Scientist: The target is a phasin family protein from Bradyrhizobium: MKNQMVEVPRDVRELVAKTIDQTEKAFSFFFQQASLALPPSGDLALSFAEQNVATALEYARKLTAAHDMQEVVALQGDFLRKQIEHASKFMREFTPKP

The starting antibody Fv, numbered sequentially along each chain, is: VH: QVQLQQSGPRLVRPSQTLSLTCAISGDSVSNPFARWSWIRQSPSRGLEWLGRTGVSYFRPNEYAVSVKSRITVNPDTSRNQFTLQLNSVTPEDTALYYCARFKLKQEGSYFDYWGQGTLVTVSS VL: QSALTQPASVSGSPGQSITISCTGTSSDVGRSNGVTWYQQHPDKAPKVLLYYVNIRISGVSSRFSGSKSGNTASLTISGLQAEDQADYHCSSITRSRTVVFGGGTKLTVL

The two are predicted to dock like this:
Amino acid sequence: MKNQMVEVPRDVRELVAKTIDQTEKAFSFFFQQASLALPPSGDLALSFAEQNVATALEYARKLTAAHDMQEVVALQGDFLRKQIEHASKFMREFTPKP
Amino acid sequence: QVQLQQSGPRLVRPSQTLSLTCAISGDSVSNPFARWSWIRQSPSRGLEWLGRTGVSYFRPNEYAVSVKSRITVNPDTSRNQFTLQLNSVTPEDTALYYCARFKLKQEGSYFDYWGQGTLVTVSS
Amino acid sequence: QSALTQPASVSGSPGQSITISCTGTSSDVGRSNGVTWYQQHPDKAPKVLLYYVNIRISGVSSRFSGSKSGNTASLTISGLQAEDQADYHCSSITRSRTVVFGGGTKLTVL
């Protein structure tokens, strides 16, 4: 039962895709406004947030096109790997240097 | 160790497009905590920031107002480089051109690595 | 026309202290501590000395120090040495997140 993909109606897939597009537009507006409002010292944290959201939206889009559970598991693994990589890079830039 | 290697022509005729390339080693042009920048230097204007990449999916490239209508900066992830294209050049665009990494830091950001510089002359 | 004002030249004798000013506006130098100083020797690219007004880059002598008051940032070089003879540039990040530079200061060591 859990090893088979349930066929998703076309109109549901299209609604989910539109929802992802509207979410992307909302974050684009938010990040552009945040970049105008924050001092320059906020650019590091802002770039981290942008990268995480972009990765999450990419993952969501790929999930809507997945054909089987093996593909879903692979996409989840890739997403987790990217999130760990982004966090590691952020922590290196966050630590003060002499 | 990060190194920036510039290439491109040193003589460009008026009204043509100035095109320069900056190859990156020791870092990625896709590094989300860096912005890849072009800066030029002339006796009359000193150092002048021209623009930088926005690697972020949500923010476009940023350009100096003085050149905004004529400039394009393009990252190339497959070759790990970025380019400058400055259209419709005049003799006032004669300068020493640098590429540089704008490093994002918690305390503030600065240009930590610079290319070797390319002196571009705009003359007929 | 540079956006930030620096003196065109400054001179000093070995062992003295000198100060180079960098004056902007409330939209750049006065807005934040995002002020950076670069040293440039002839025929070389600029090298960063200080960022965030007064944080020294690793390997930069403690003879170099920075400060800021209002719209003016300052670079002070104490114990002046012959190798300090160079051009010095300040930069700031504007309200619109663009970068502006000073016109540069030529330091001559007498």
């Amino acid at each position: 039962m859990k090893n088979q993909m349930v066929e998703v109606p076309r109109d549901v897939r299209e609604l989910v895709a539109k929802t992802i597009d509207q979410t992307e537009k909302a974050f684009s507006f938010f990040f552009q406004q945040a970049s105008l409002a924050l001092p320059p010292s906020g650019d590091l944290a802002l770039s981290f947030a942008e990268q995480n959201v972009a990765t999450a939206l990419e993952y969501a889009r790929k999930l809507t096109a997945a054909h089987d559970m093996q593909e879903v598991v692979a996409l989840q693994g890739d997403f987790l790997r990217k999130q760990i990589e982004h966090a590691s890079k952020f922590m290196r830039e966050f630590t003060p240097k002499p | 160790q990060v190194q920036l290697q510039q290439s491109g022509p040193r003589l460009v005729r008026p009204s043509q497009t100035l095109s320069l390339t900056c190859a990156i080693s020791g870092d990625s042009v896709s590094n989300p905590f860096a912005r890849w920048s072009w800066i030029r230097q002339s006796p009359s204007r000193g150092l002048e920031w021209l623009g930088r990449t926005g690697v972020s999916y949500f923010r476009p490239n940023e350009y100096a107002v003085s050149v905004k209508s004529r400039i394009t900066v393009n990252p190339d992830t497959s070759r790990n480089q970025f380019t400058l294209q400055l259209n419709s050049v005049t003799p006032e665009d004669t300068a020493l051109y640098y590429c540089a990494r704008f490093k994002l830091k918690q305390e503030g950001s600065y240009f930590d690595y610079w290319g070797q510089g390319t002196l571009v002359t705009v003359s007929s | 026309q540079s956006a930030l004002t620096q003196p065109a030249s400054v001179s000093g004798s070995p062992g003295q202290s000198i100060t180079i000013s960098c004056t902007g506006t409330s939209s750049d130098v006065g807005r934040s501590n995002g002020v950076t100083w670069y040293q440039q020797h002839p025929d070389k690219a600029p090298k960063v000395l200080l960022y965030y007004v007064n944080i020294r880059i690793s390997g930069v002598s403690s003879r170099f120090s920075g400060s800021k008051s209002g719209n003016t940032a300052s670079l002070t070089i104490s114990g002046l040495q012959a190798e300090d003879q160079a051009d010095y540039h300040c930069s700031s990040i504007t309200r619109s997140r663009t970068v502006v530079f000073g016109g540069g200061t030529k330091l001559t060591v007498l």

Colleague: Every structure and binding outcome here is computed by a model rather than measured.

Scientist: What's the likely effect of heavy-chain S56K?

Colleague: Likely a gain in binding, so this variant becomes the reference, the design we build on and compare against. The serine in CDR-H2 only grazes target E50, and the lysine has no steady contact. Next door, heavy-chain Y57 gains a backbone hydrogen bond to target S28 but loses its hydrogen bond to target E24 and its contact with A54. Any benefit seems indirect.

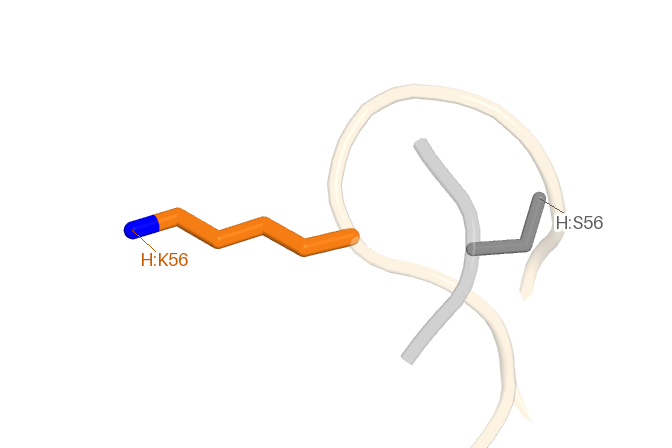
Heavy-chain S56K, with the old binder laid onto the new pose, the old side chain gray and the new one orange; target residues, blue in other close-ups, are too distant to appear. In every panel, a dashed line is a polar contact in that particular model; some don't hold up in repeat predictions, and the text doesn't count them.

Scientist: Should heavy-chain F33Y with R59Y be considered a gain-of-binding variant?

Colleague: No, it is predicted to lose binding. In CDR-H1, Y33 keeps the phenylalanine's partners, target L44, S47, F48, K89, F90 and E93. In CDR-H2, Y59 retains only target S35, giving up contacts that include the arginine's salt bridge to target E50. Heavy-chain R35 also loses its hydrogen bond to target S47. The missing charge is a plausible cause, though the changes aren't separated.

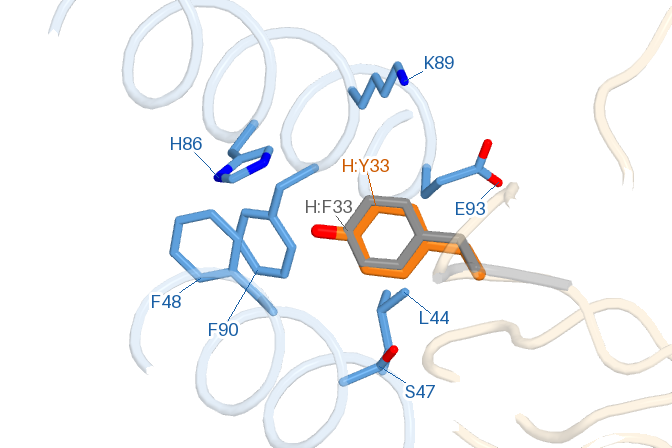
Heavy-chain F33Y among target L44, S47, F48, H86, K89, F90 and E93.

Scientist: Judge the heavy-chain L104N variant: does binding to the target drop?

Colleague: Yes, predicted binding drops. This CDR-H3 leucine rests against target D43. The asparagine instead meets target L44 and hydrogen-bonds to S47, while heavy-chain R35 loses its own bond to that serine. The polar side chain may merely trade one hydrogen bond for another while sacrificing nonpolar surface.

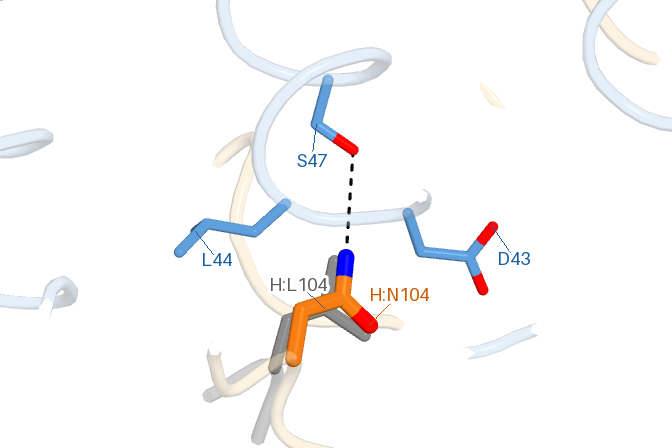
Heavy-chain L104N beside target D43, L44 and S47.

Scientist: Could heavy-chain R35L give the binder a tighter hold on the target?

Colleague: No, a looser hold is expected. Leucine cannot make this CDR-H1 arginine's hydrogen bond to target S47 and finds no steady partner. The bond from heavy-chain Y57 to target S28 goes too, as does the salt bridge from heavy-chain K105 to target E93. New light-chain contacts with target P40 and D43 apparently don't compensate.

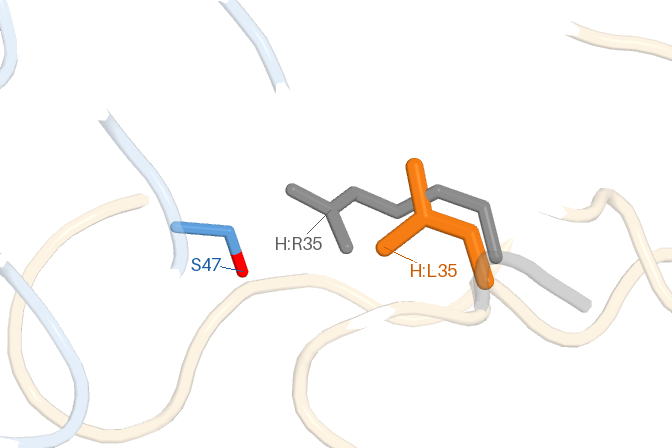
Heavy-chain R35L near target S47.

Scientist: Were the binder to carry heavy-chain R35S and light-chain V99L, how would it fare?

Colleague: Likely far worse than the reference. Beforehand, the arginine bonds to target S47, while the CDR-L3 valine has no steady contact. Afterward, the model cannot place the binder reliably, so there are no new contacts to interpret, and neither change can be blamed alone.

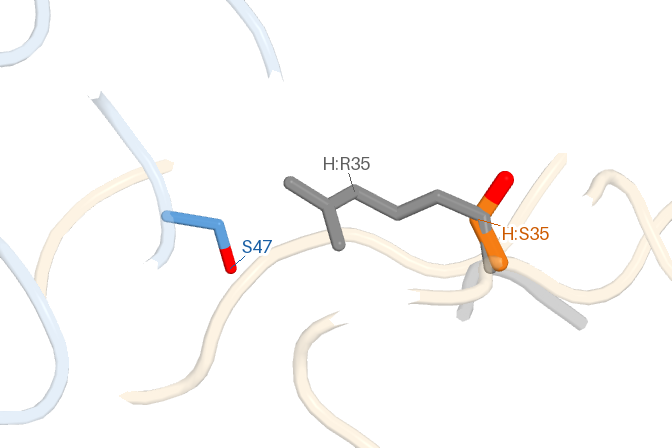
Heavy-chain R35S, shown with target S47.

Scientist: What's the likely effect of heavy-chain R35T and Y57H with light-chain T94F?

Colleague: Likely a loss in binding. The threonine lacks the arginine's bond to target S47. The histidine gives up the tyrosine's contacts with target E24 and S28 and just brushes A54. Light-chain position 94, in CDR-L3, has no steady partner either way. Each variant replacing heavy-chain R35 fares worse, which suggests its long, polar side chain is useful.

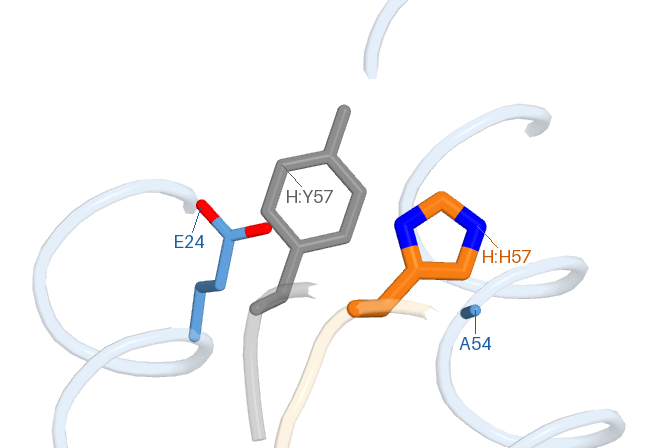
Heavy-chain Y57H with target E24 and A54.

Scientist: Should heavy-chain Y57P with light-chain R31Y be considered a gain-of-binding variant?

Colleague: Yes, it gains binding in the model, and both changes enter the reference. The proline stays against target E24, without the tyrosine's backbone bond to S28. In CDR-L1, where the arginine had no steady contact, Y31 now lies against target P40, joined by light-chain S32. Aromatic rings often sit well on proline, which may offset losing the salt bridge between heavy-chain K105 and target E93. Still, either change could be responsible.

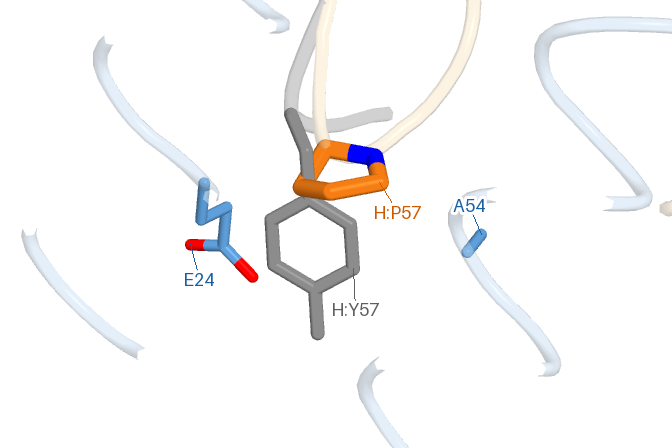
Heavy-chain Y57P with target E24 and A54.

Scientist: Judge the variant with heavy-chain F33R and light-chain R97K: does binding drop?

Colleague: No, it is predicted to hold steady, and the reference stays. Heavy-chain R33 loses target S47 and F90 and sits near the like charge of K89. It forms a salt bridge to target E93, though, as heavy-chain K103 loses its own. In CDR-L3, the lysine drops the arginine's salt bridge to target D43 but still bonds to the target backbone, at S35, L36 and L38. The bond from heavy-chain R35 to target S47 also disappears, so losing that bond isn't always decisive.

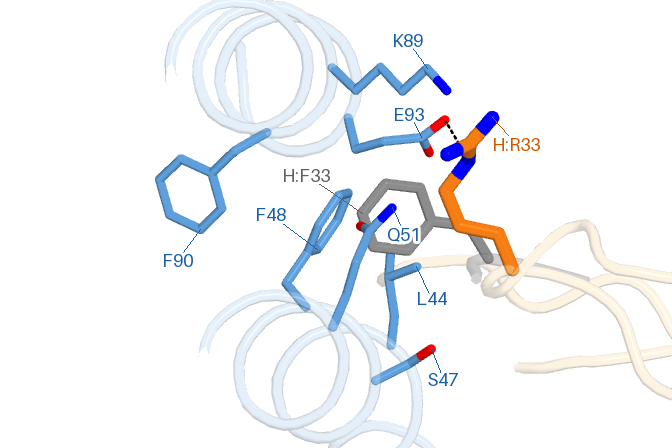
Heavy-chain F33R among target L44, S47, F48, Q51, K89, F90 and E93.

Scientist: Could heavy-chain F58H with K105S give a tighter hold?

Colleague: No, the modelled hold is looser. In CDR-H2, F58 covers a largely hydrophobic helical patch that includes target F27, F31, V53, A54 and L57. Histidine hydrogen-bonds to target E50 but keeps only F31 from that group. In CDR-H3, the serine removes a positive charge near target K97 and skims L44. Reduced hydrophobic contact is the likelier cause, although it isn't isolated.

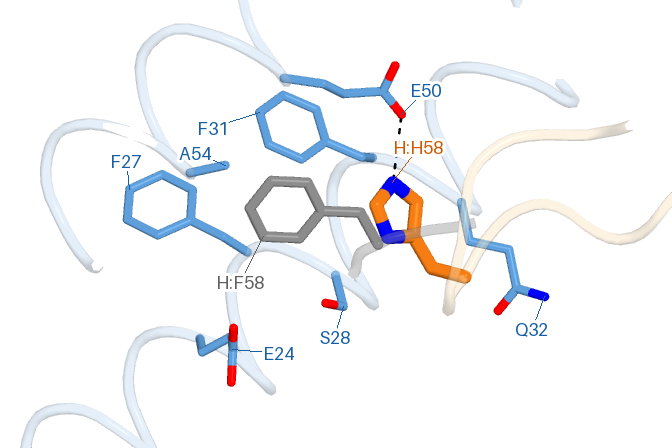
Heavy-chain F58H among target E24, F27, S28, F31, Q32, E50 and A54.

Scientist: Were the binder to carry heavy-chain F58Y and R59W with light-chain R97G, how would it fare?

Colleague: Likely far worse than the reference, with no dependable binding arrangement to inspect. The original arginines form salt bridges with target D43 and, for heavy-chain R59, E50 as well. Removing both charges while adding a hydroxyl at the hydrophobic patch could be costly, but that is inference from the old contacts alone.

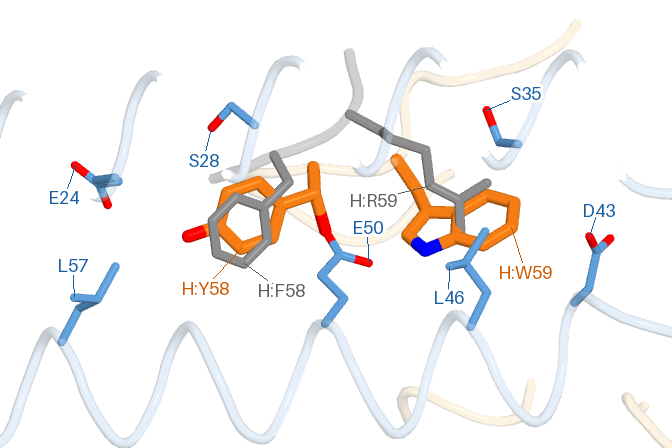
Heavy-chain F58Y and R59W with target E24, S28, S35, D43, L46, E50 and L57.

Scientist: What's the likely effect of heavy-chain F33V with F58M?

Colleague: Likely no real change in binding, so neither is kept. The smaller valine holds target K89, F90 and E93 but releases L44, S47 and F48, while heavy-chain P32 picks up target H86, K89 and F90. Methionine, flexible and nonpolar, covers much of the phenylalanine's patch. Heavy-chain R59 loses contacts, including its salt bridge to target D43, so the gains and losses seem to balance.

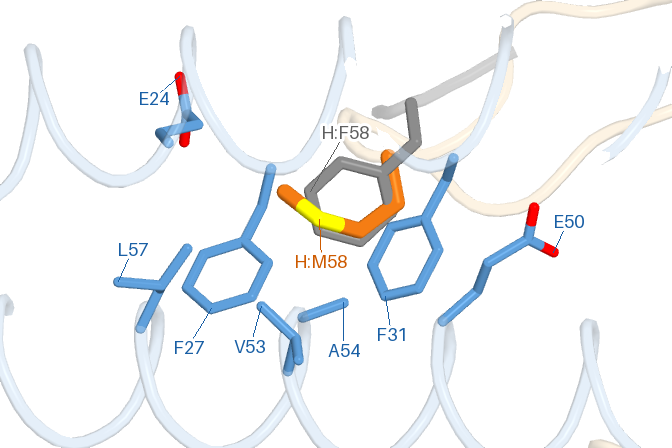
Heavy-chain F58M among target E24, F27, F31, E50, V53, A54 and L57.

Scientist: Should heavy-chain P32G, V55K and E107R together be considered a gain-of-binding variant?

Colleague: Yes, a gain is predicted, and this becomes the reference. In CDR-H1, the proline simply leans on target Q51, whereas the glycine backbone hydrogen-bonds to target S47 and Q51. Glycine offers flexibility and a backbone NH that proline lacks, which may let the loop settle against the helix. In CDR-H2, K55 loses the valine's contact with target E50, and CDR-H3 position 107 only grazes target S41 before and after. Added positive charge might also suit the target's acidic residues, so glycine can't take sole credit.

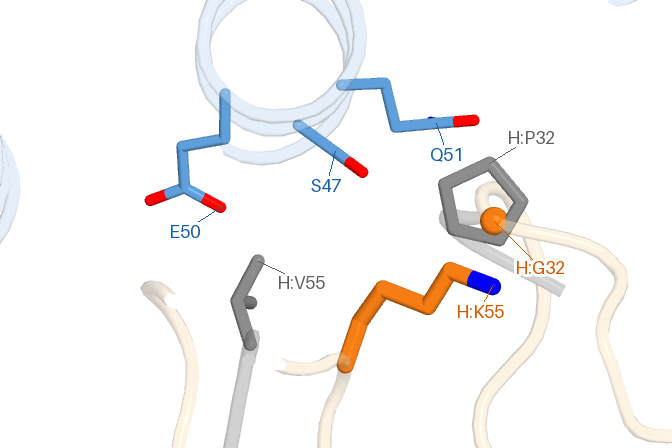
Heavy-chain P32G and V55K with target S47, E50 and Q51.

Scientist: Judge the heavy-chain F33L, F58M and R107Q variant: does binding drop?

Colleague: Yes, computed binding drops sharply. The leucine keeps only target K89 and E93, the methionine loses target E24 and A54, and the glutamine has no steady contact. Heavy-chain G32 also loses its bond to target Q51. Thinner contact at both phenylalanine sites may contribute, but the same methionine is tolerated alongside heavy-chain F33V in an earlier background, so the contacts don't fully explain a fall this large.

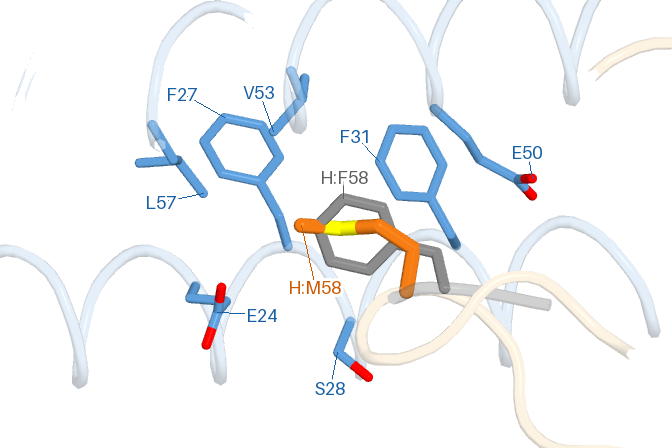
Heavy-chain F58M among target E24, F27, S28, F31, E50, V53 and L57.

Scientist: Could heavy-chain F58L alone give a tighter hold?

Colleague: No, the prediction is a looser hold. Leucine reaches the same target residues and even adds a backbone hydrogen bond to target S28. Elsewhere, heavy-chain R35 gains a salt bridge to target E50, while heavy-chain K103 no longer nestles against target E93. These contacts don't account for the loss; perhaps the broad ring fills the patch better.

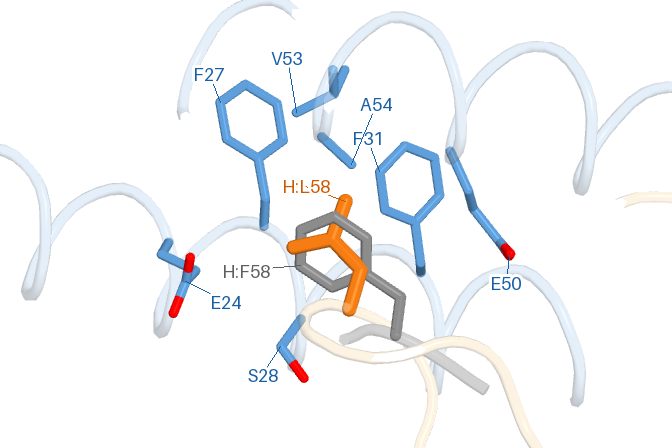
Heavy-chain F58L among target E24, F27, S28, F31, E50, V53 and A54.

Scientist: Were the binder to carry heavy-chain R107H with light-chain Y52L and R97Y, how would it fare?

Colleague: Likely worse than the reference. Light-chain R97 bonds to the backbone of target S35, L38 and P39 and forms a salt bridge with D43. Tyrosine keeps contact with target P40 and hydrogen-bonds to D43, but has neither the charge nor those backbone bonds. That looks like the main cost, though it isn't isolated. The histidine still brushes target S41, and the CDR-L2 leucine loses only a faint contact there.

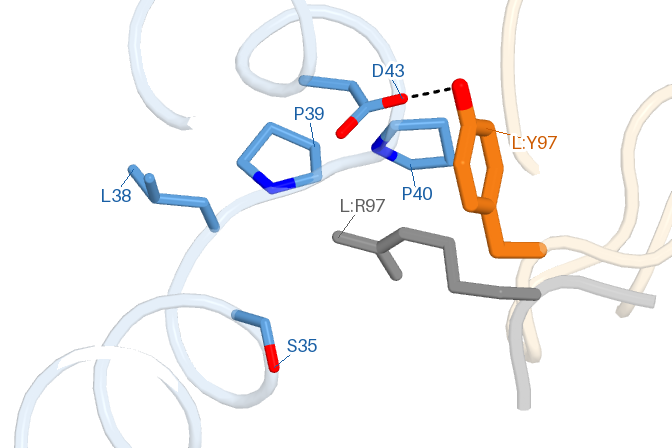
Light-chain R97Y beside target S35, L38, P39, P40 and D43.

Scientist: Which design comes out best overall?

Colleague: The one carrying heavy-chain P32G, V55K, S56K, Y57P and E107R with light-chain R31Y. It is predicted to bind far better than the start, with a confidently modelled interface: VH: QVQLQQSGPRLVRPSQTLSLTCAISGDSVSNGFARWSWIRQSPSRGLEWLGRTGKKPFRPNEYAVSVKSRITVNPDTSRNQFTLQLNSVTPEDTALYYCARFKLKQRGSYFDYWGQGTLVTVSS VL: QSALTQPASVSGSPGQSITISCTGTSSDVGYSNGVTWYQQHPDKAPKVLLYYVNIRISGVSSRFSGSKSGNTASLTISGLQAEDQADYHCSSITRSRTVVFGGGTKLTVL

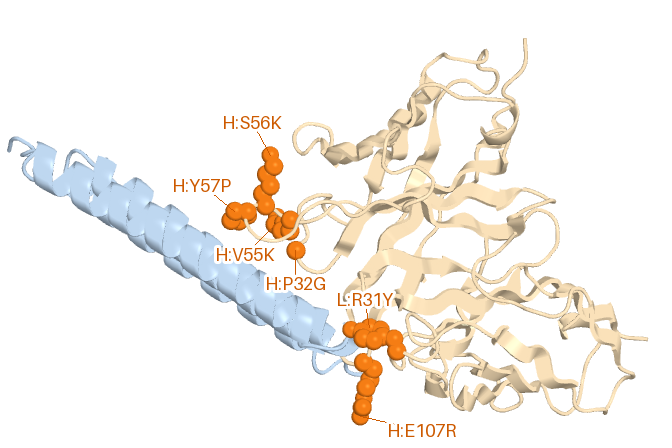
The whole final complex, with the target pale blue, the binder pale orange and side chains that differ from the start as orange spheres.

Scientist: So what does this target want from a binder?

Colleague: The predictions favor broad hydrophobic side chains against its helices: heavy-chain F33 on target L44, F48 and F90, and heavy-chain F58 on target F27, F31, V53 and A54. Some combinations replacing them break even, but none improves.

They also favor positive partners for its acidic residues: heavy-chain R59 for target E50, heavy-chain K103 and K105 for target E93, and light-chain R97 for target D43 and the nearby backbone. Around target S47 and L44, they prefer heavy-chain R35 and a nonpolar L104. A flexible heavy-chain G32 near target Q51 and an aromatic light-chain Y31 on target P40 both belong to favored combinations.

They argue against shortening heavy-chain R35, making heavy-chain position 58 or 104 polar, or removing the charge from heavy-chain R59 or light-chain R97, though much of that evidence comes from combined changes.